The binder covers a patch of helices and loops on a response regulator from Telmatobacter sp. DSM 110680, where nonpolar side chains lie among polar and charged ones. The sequence shown may be a single domain.

Target: METKRPKVLVIDDEPTHADTLAMVLNISGFEAIAAHSATHGVDLAMQTAFDYLVTDVVMNGMNGIDAAIAIHRLLPNCRILLISGNNDTSPLLDAAIAQGHAFDILAKPVHPTVLLSYLRAPAGTIPE

Starting minibinder, 75 residues: SNLTPEEAHQRRVDYMRDDLQILGQMILDLIEDLIDLIKERGGFTKDPQGLLGNIIKLIAEFAVKRAAYIAEANQ

The predicted pose of the binder on its target:
Amino acid sequence: METKRPKVLVIDDEPTHADTLAMVLNISGFEAIAAHSATHGVDLAMQTAFDYLVTDVVMNGMNGIDAAIAIHRLLPNCRILLISGNNDTSPLLDAAIAQGHAFDILAKPVHPTVLLSYLRAPAGTIPE
Amino acid sequence: SNLTPEEAHQRRVDYMRDDLQILGQMILDLIEDLIDLIKERGGFTKDPQGLLGNIIKLIAEFAVKRAAYIAEANQ
């Protein structure tokens, strides 16, 4: 049985943060691409079938929850992980739940080992 | 909205402190990952992703944010 390198889209409007996370994933057996805006991330998802989305929630312009909703519609099998800091995402998350969306969330700081464990877990596993 | 000026100031200070802690831990984790990569490859001969350069950028960001935090906390 061959092992594929899962494709990961990383969205964060702080370019160094997005690029660094993608570098770590690429070193760790994934094929990661960084997008520096939600709009760019959605555009990439129109062109490439990603297995995972890792997106910061609070971003300038289109937020990460809106990006996650758009990408879920484009790629129904893409597993989506939101990255949240200091509970500042609660109103956005509540709005998504009210619209019928439930996304997995990791709190910052995101330790690479924890992220890798989540991404390597079988589909349908409930995080923590 | 219903925050006094002192409460609003304290919220800003608390947010800045937490942001620094998150960035600091991220930098430490990345340094550990880089050290492990060097050990696995038998030396620091190649960094094909440019991870070291990005760690240096994050350290510079931390220094700027730390200065801003100290200034705000001292008001």

Every structure and effect on binding here is computed, not measured.

In the binder's first helix, L37 rests on target I27, while E61 in the second hydrogen-bonds to target H17, near the like-charged E14. What does L37A/E61T do? It is predicted to be harmful, and no reliable bound arrangement emerges. Either shortened side chain may have given up a useful contact.

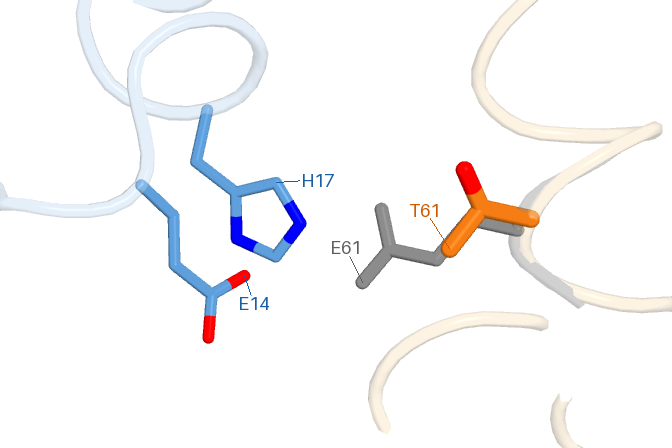
E61T overlaid on the earlier pose near target E14 and H17, with the old side chain gray, the new one orange and target residues blue. Here and below, any dashes link polar atoms that lie close in one sampled model; the text counts only contacts that most of the models share.

Binder Q49, in the second helix, lies against target M23 and I27. How does Q49R fare? The calculation disfavors it and cannot place the binder confidently. A charge may suit these nonpolar neighbors poorly.

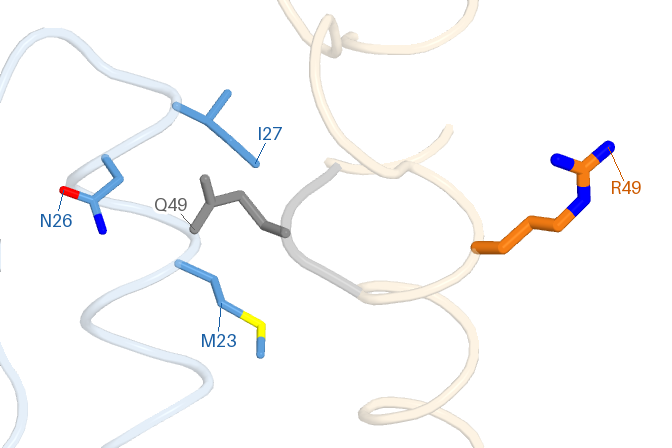
Q49R overlaid near target M23, N26 and I27.

The binder's first-helix D29 touches target H111 and P112, and its E61 bonds to target H17. What about D29L/E61H? This candidate is predicted to bind worse, with an uncertain placement. Either mutation could be responsible.

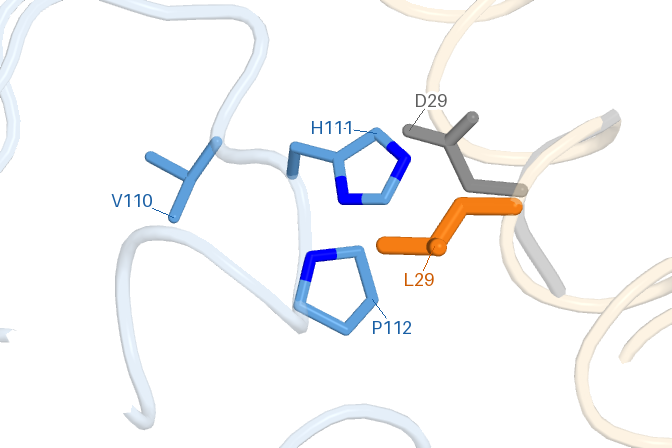
D29L overlaid near target V110, H111 and P112.

How does Q49H compare with the glutamine on target M23 and I27? It is expected to reduce affinity, and the pose is unresolved. Histidine is mostly neutral, so shape may explain both results here better than charge does.

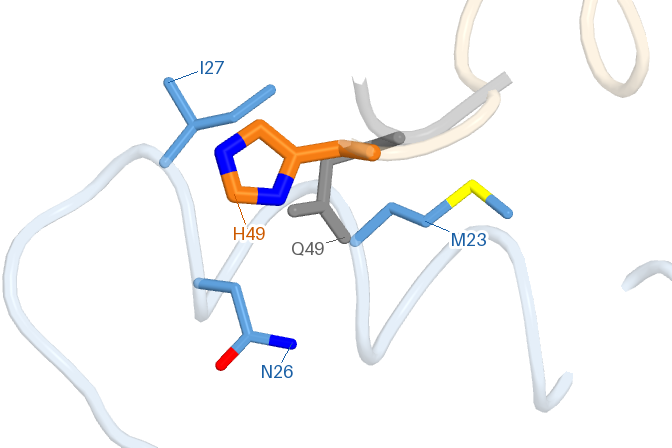
Q49H beside target M23, N26 and I27.

In the binder's first helix, D19 and L23 only brush target N86 and H17, respectively. What happens with D19E/L23F? The pair is disfavored by the calculation and yields no dependable complex. Such faint original contacts do not explain why.

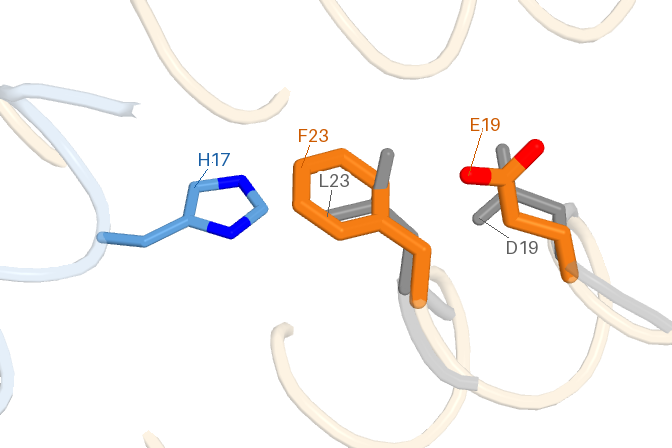
D19E/L23F overlaid on the earlier pose, with target H17.

Binder G50, in the second helix, only grazes target M23. What follows from G50N? It is strongly favored by the calculation and replaces the start as the best design so far. N50 settles against M23, while binder L51 and D47 gain contacts with target M23 and I27, respectively, although binder D29 and D33 leave target P112. The added side chain probably fills a gap and may steady the helix.

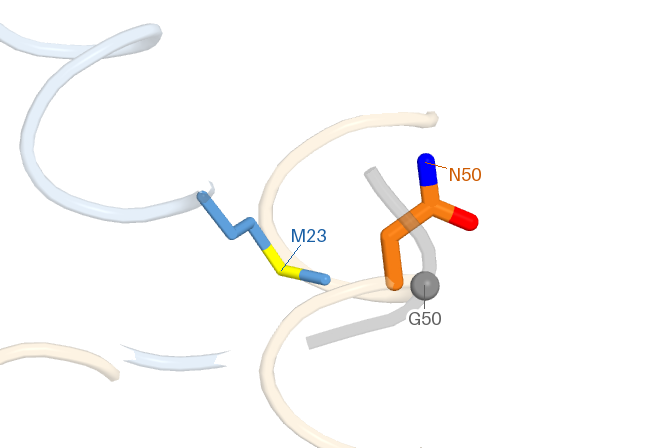
G50N beside target M23.

One turn along, binder N54 hydrogen-bonds to target T20 and lies against both T20 and M23. What is the effect of N54G? It is predicted to be very harmful, leaving the binder's position in doubt. Glycine has no side chain to cover this spot and may also loosen the helix.

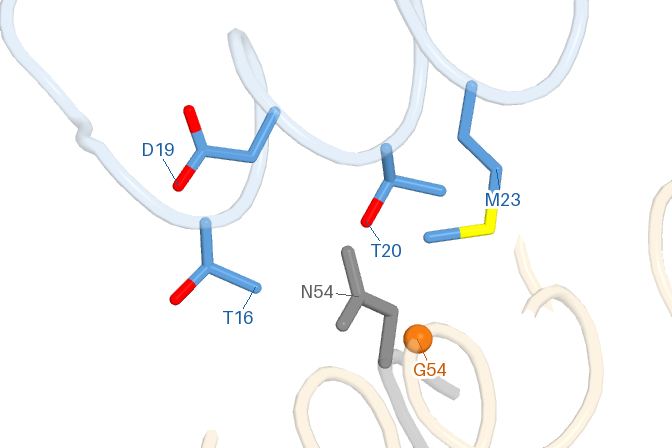
N54G near target T16, D19, T20 and M23.

Binder Q21, in the first helix, makes no lasting contact with the target. Does Q21E matter? The candidate is predicted to bind far worse, without a trustworthy pose. It adds a negative charge, but the contacts offer no explanation.

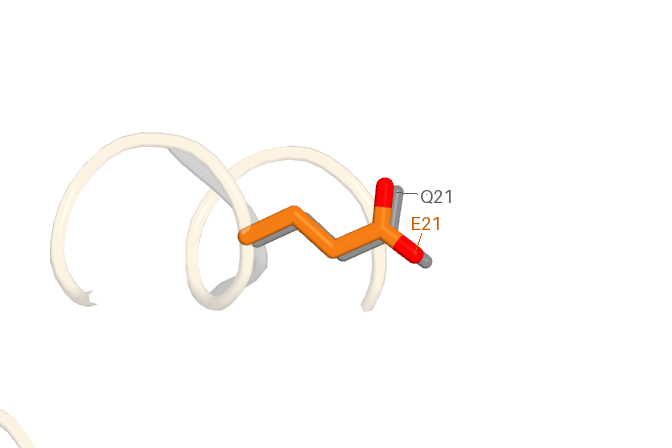
Q21E, with no target residue close enough to be drawn.

Binder M26 leans on target H17 from the first helix, while binder Q21 stays clear of the target. How does Q21E/M26W turn out? It is expected to enhance affinity greatly, and both mutations join G50N in the best design so far. W26 spans target H17, T20 and P109 and hydrogen-bonds to the backbone of V110, while binder D33 regains target P112. E21 still has no steady partner and was disfavored alone, so the gain probably comes from the broad tryptophan ring bridging the target's helix and loop.

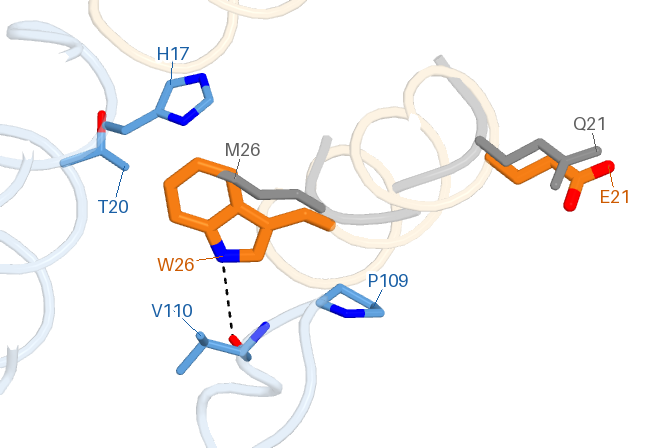
Q21E/M26W with target H17, T20, P109 and V110.

On the second helix, binder L58 covers target T16, and binder E61 bonds to target H17 near E14. What comes of L58N/E61K? The calculation strongly disfavors the pair and finds no convincing placement. Lysine might seem a natural partner for E14, but losing the leucine contact or the H17 bond may outweigh any attraction.

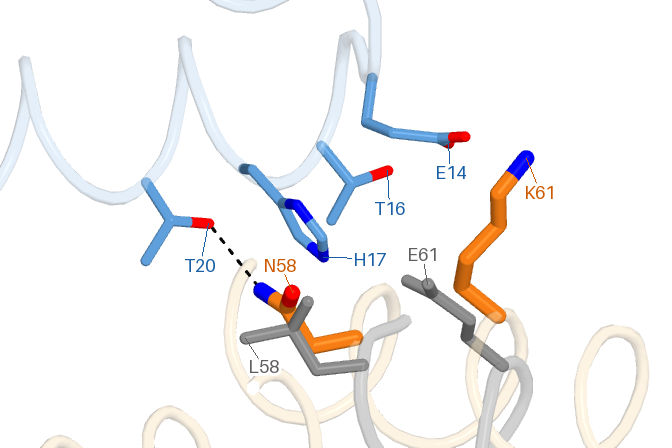
L58N/E61K near target E14, T16, H17 and T20.

Binder L30, in the first helix, meets target T20, and binder K57, in the second, meets target T16. Where does L30S/K57Q lead? Binding is predicted to be much worse, and the arrangement becomes uncertain. Serine may leave a hollow over T20, although the two mutations cannot be judged separately.

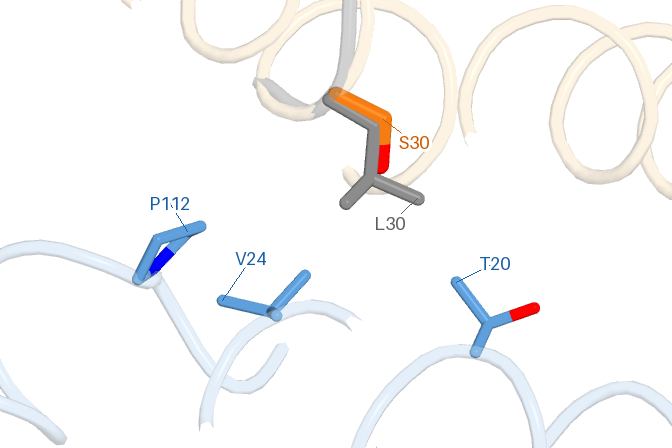
L30S overlaid near target T20, V24 and P112.

Binder N54 still bonds to target T20 and touches M23. What does N54S change? It is predicted to be harmless but no real help, so N54 stays. Serine touches both residues without the hydrogen bond. Set beside the glycine result, this suggests that occupying the spot matters more than the bond.

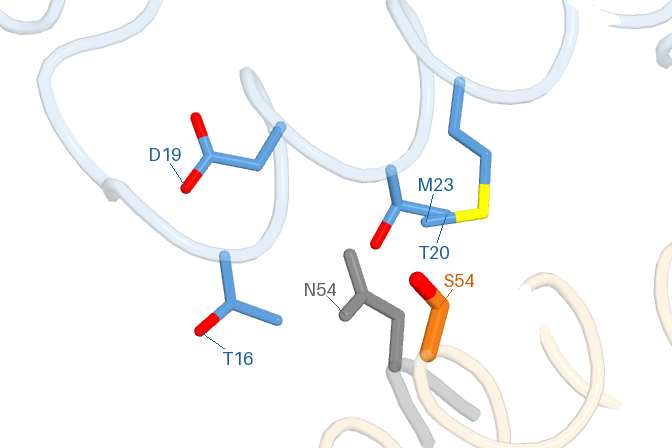
N54S near target T16, D19, T20 and M23.

Binder D29 now rests on target H111. How is D29I received? It is expected to reduce affinity sharply. I29 contacts target P112 instead, and the binder shifts. Its Q25 trades target P109 for H111 and P112, its W26 reaches target L21, and its Y15 and I22 lose packing against target N86 and K108, respectively. Aspartate may help keep the first helix aligned with the target's loops.

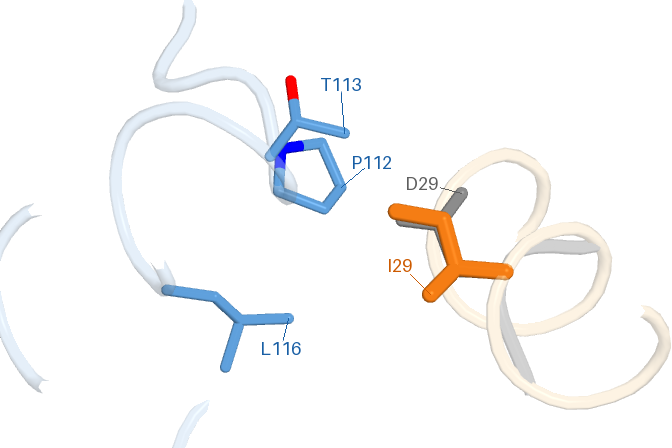
D29I near target P112, T113 and L116, with the old binder laid onto the new pose.

Binder G53, in the second helix, has no regular partner on the target. Does G53S make a difference? Predicted binding is about the same, and the mutation is not kept. Serine finds no partner either, which may be why it is tolerated.

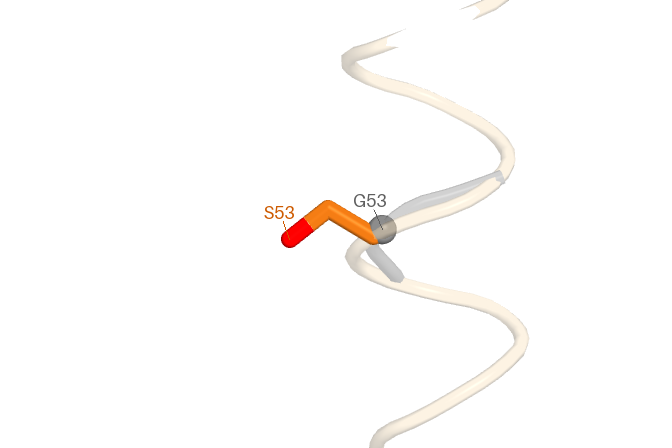
G53S, with no target residue near enough to show.

Binder I22 nestles against target loop residues G85, K108 and P109, and binder L37 against target I27. What results from I22M/L37P? The pair is predicted to be very harmful, with no reliable docking. Proline probably disrupts the first helix, though methionine could also fit the loops poorly.

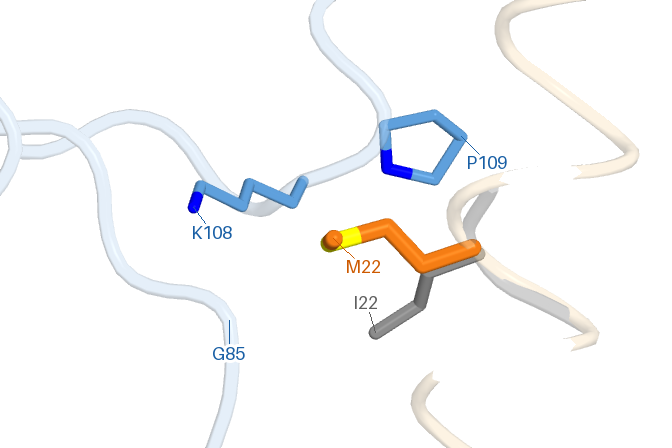
I22M overlaid near target G85, K108 and P109.

Binder L23 just reaches target H17. How does L23Y perform? It is heavily disfavored by the calculation. Y23 presses against H17 and hydrogen-bonds to it, but binder E61 loses its packing there. An aromatic ring may crowd this site, which would also fit the earlier candidate carrying L23F.

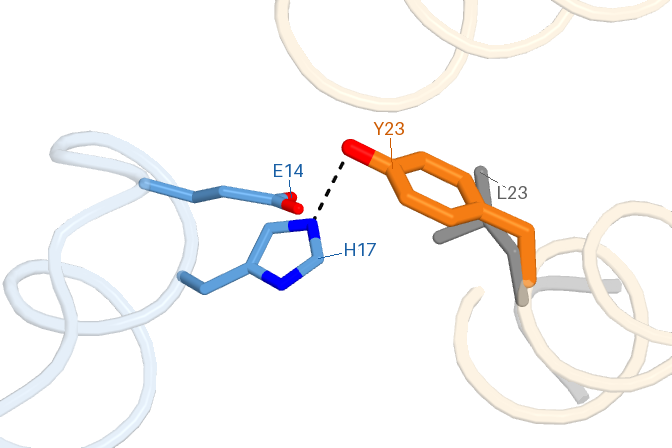
L23Y beside target E14 and H17.

At this stage binder D18, in the first helix, has no persistent target contact. What does D18N bring? It is predicted to be helpful and enters the best design so far. N18 makes only glancing contact with target N86, so removing a negative charge near that loop may count for more than the contact itself.

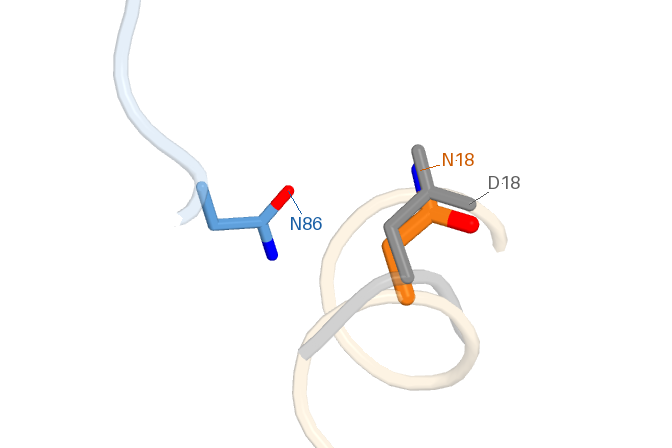
D18N beside target N86.

Binder Y15, in the first helix, touches and hydrogen-bonds to target N86 and N87, while binder N54 sits on target T20 and M23. How about Y15H/N54W? A large reduction in affinity is expected, and the binding mode is unclear. Tryptophan may be too bulky where asparagine and serine fit, but the loss of tyrosine could also contribute.

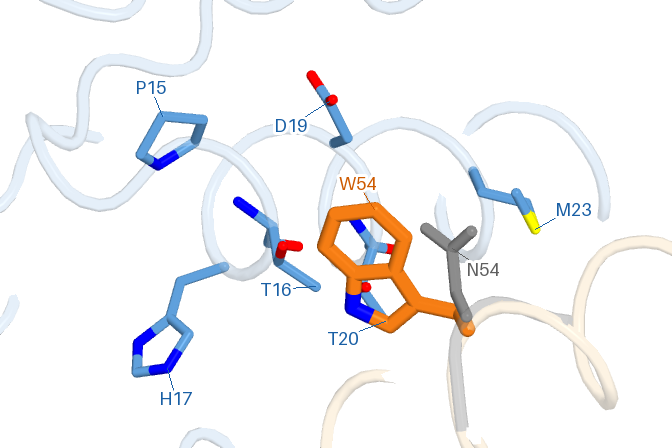
N54W overlaid near target P15, T16, H17, D19, T20 and M23.

Binder D33, in the first helix, lies against target P112. What is the outcome of D33F? This candidate is predicted to bind better, and the mutation is kept. F33 contacts target V24, P112 and L116, a nonpolar patch that probably suits a ring better than a charge. Binder R41 also gains a hydrogen bond to the backbone of target I27, while binder Y15 loses its packing against target N87.

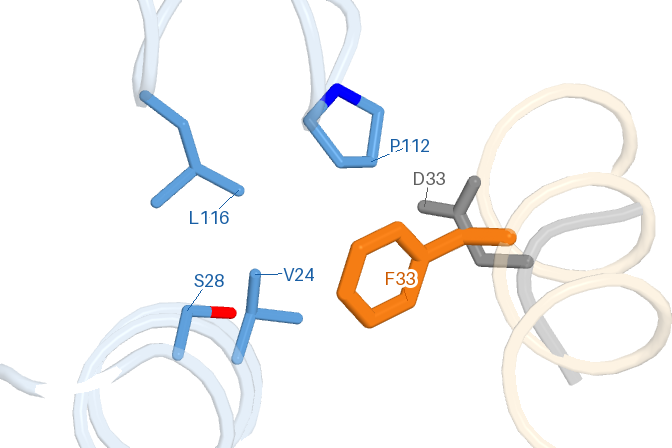
D33F near target V24, S28, P112 and L116.

The best design overall carries D18N/Q21E/M26W/D33F/G50N. It is predicted to bind far better than the start, with a confidently modelled interface.

Final sequence: SNLTPEEAHQRRVDYMRNDLEILGQWILDLIEFLIDLIKERGGFTKDPQNLLGNIIKLIAEFAVKRAAYIAEANQ

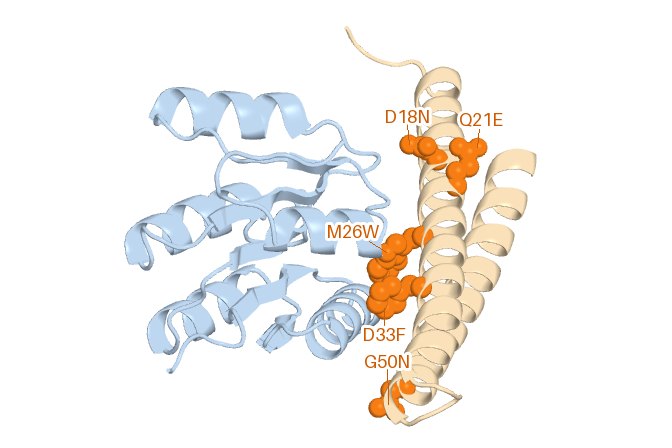
The final complex, with the target pale blue, the binder pale orange and the side chains that differ from the start as orange spheres.

On this target, the predictions favor a first helix with large aromatic side chains in the middle: binder W26 across target H17, T20 and P109, and binder F33 on target V24, P112 and L116. Aliphatic I22, L30 and L37 extend this face of the binder. Polar groups border it, with binder Y15 and a neutral N18 hydrogen-bonding to target N86 in the final model, and binder D29 and E32 meeting target H111.

On the second helix, they favor modest side chains over target M23 and T20, namely asparagine at binder position 50 and asparagine or serine at 54. Binder Q49 is best left alone. So, tentatively, are binder L58 on target T16 and binder E61 on target H17, though these, like I22, L30 and L37, were only changed in paired mutations.

The calculations argue against glycine at binder positions 50 and 54, an aromatic ring at 23, an aliphatic replacement for D29, and Q21E without W26. Proline at 37 and tryptophan at 54 are also suspect, although neither was tried alone.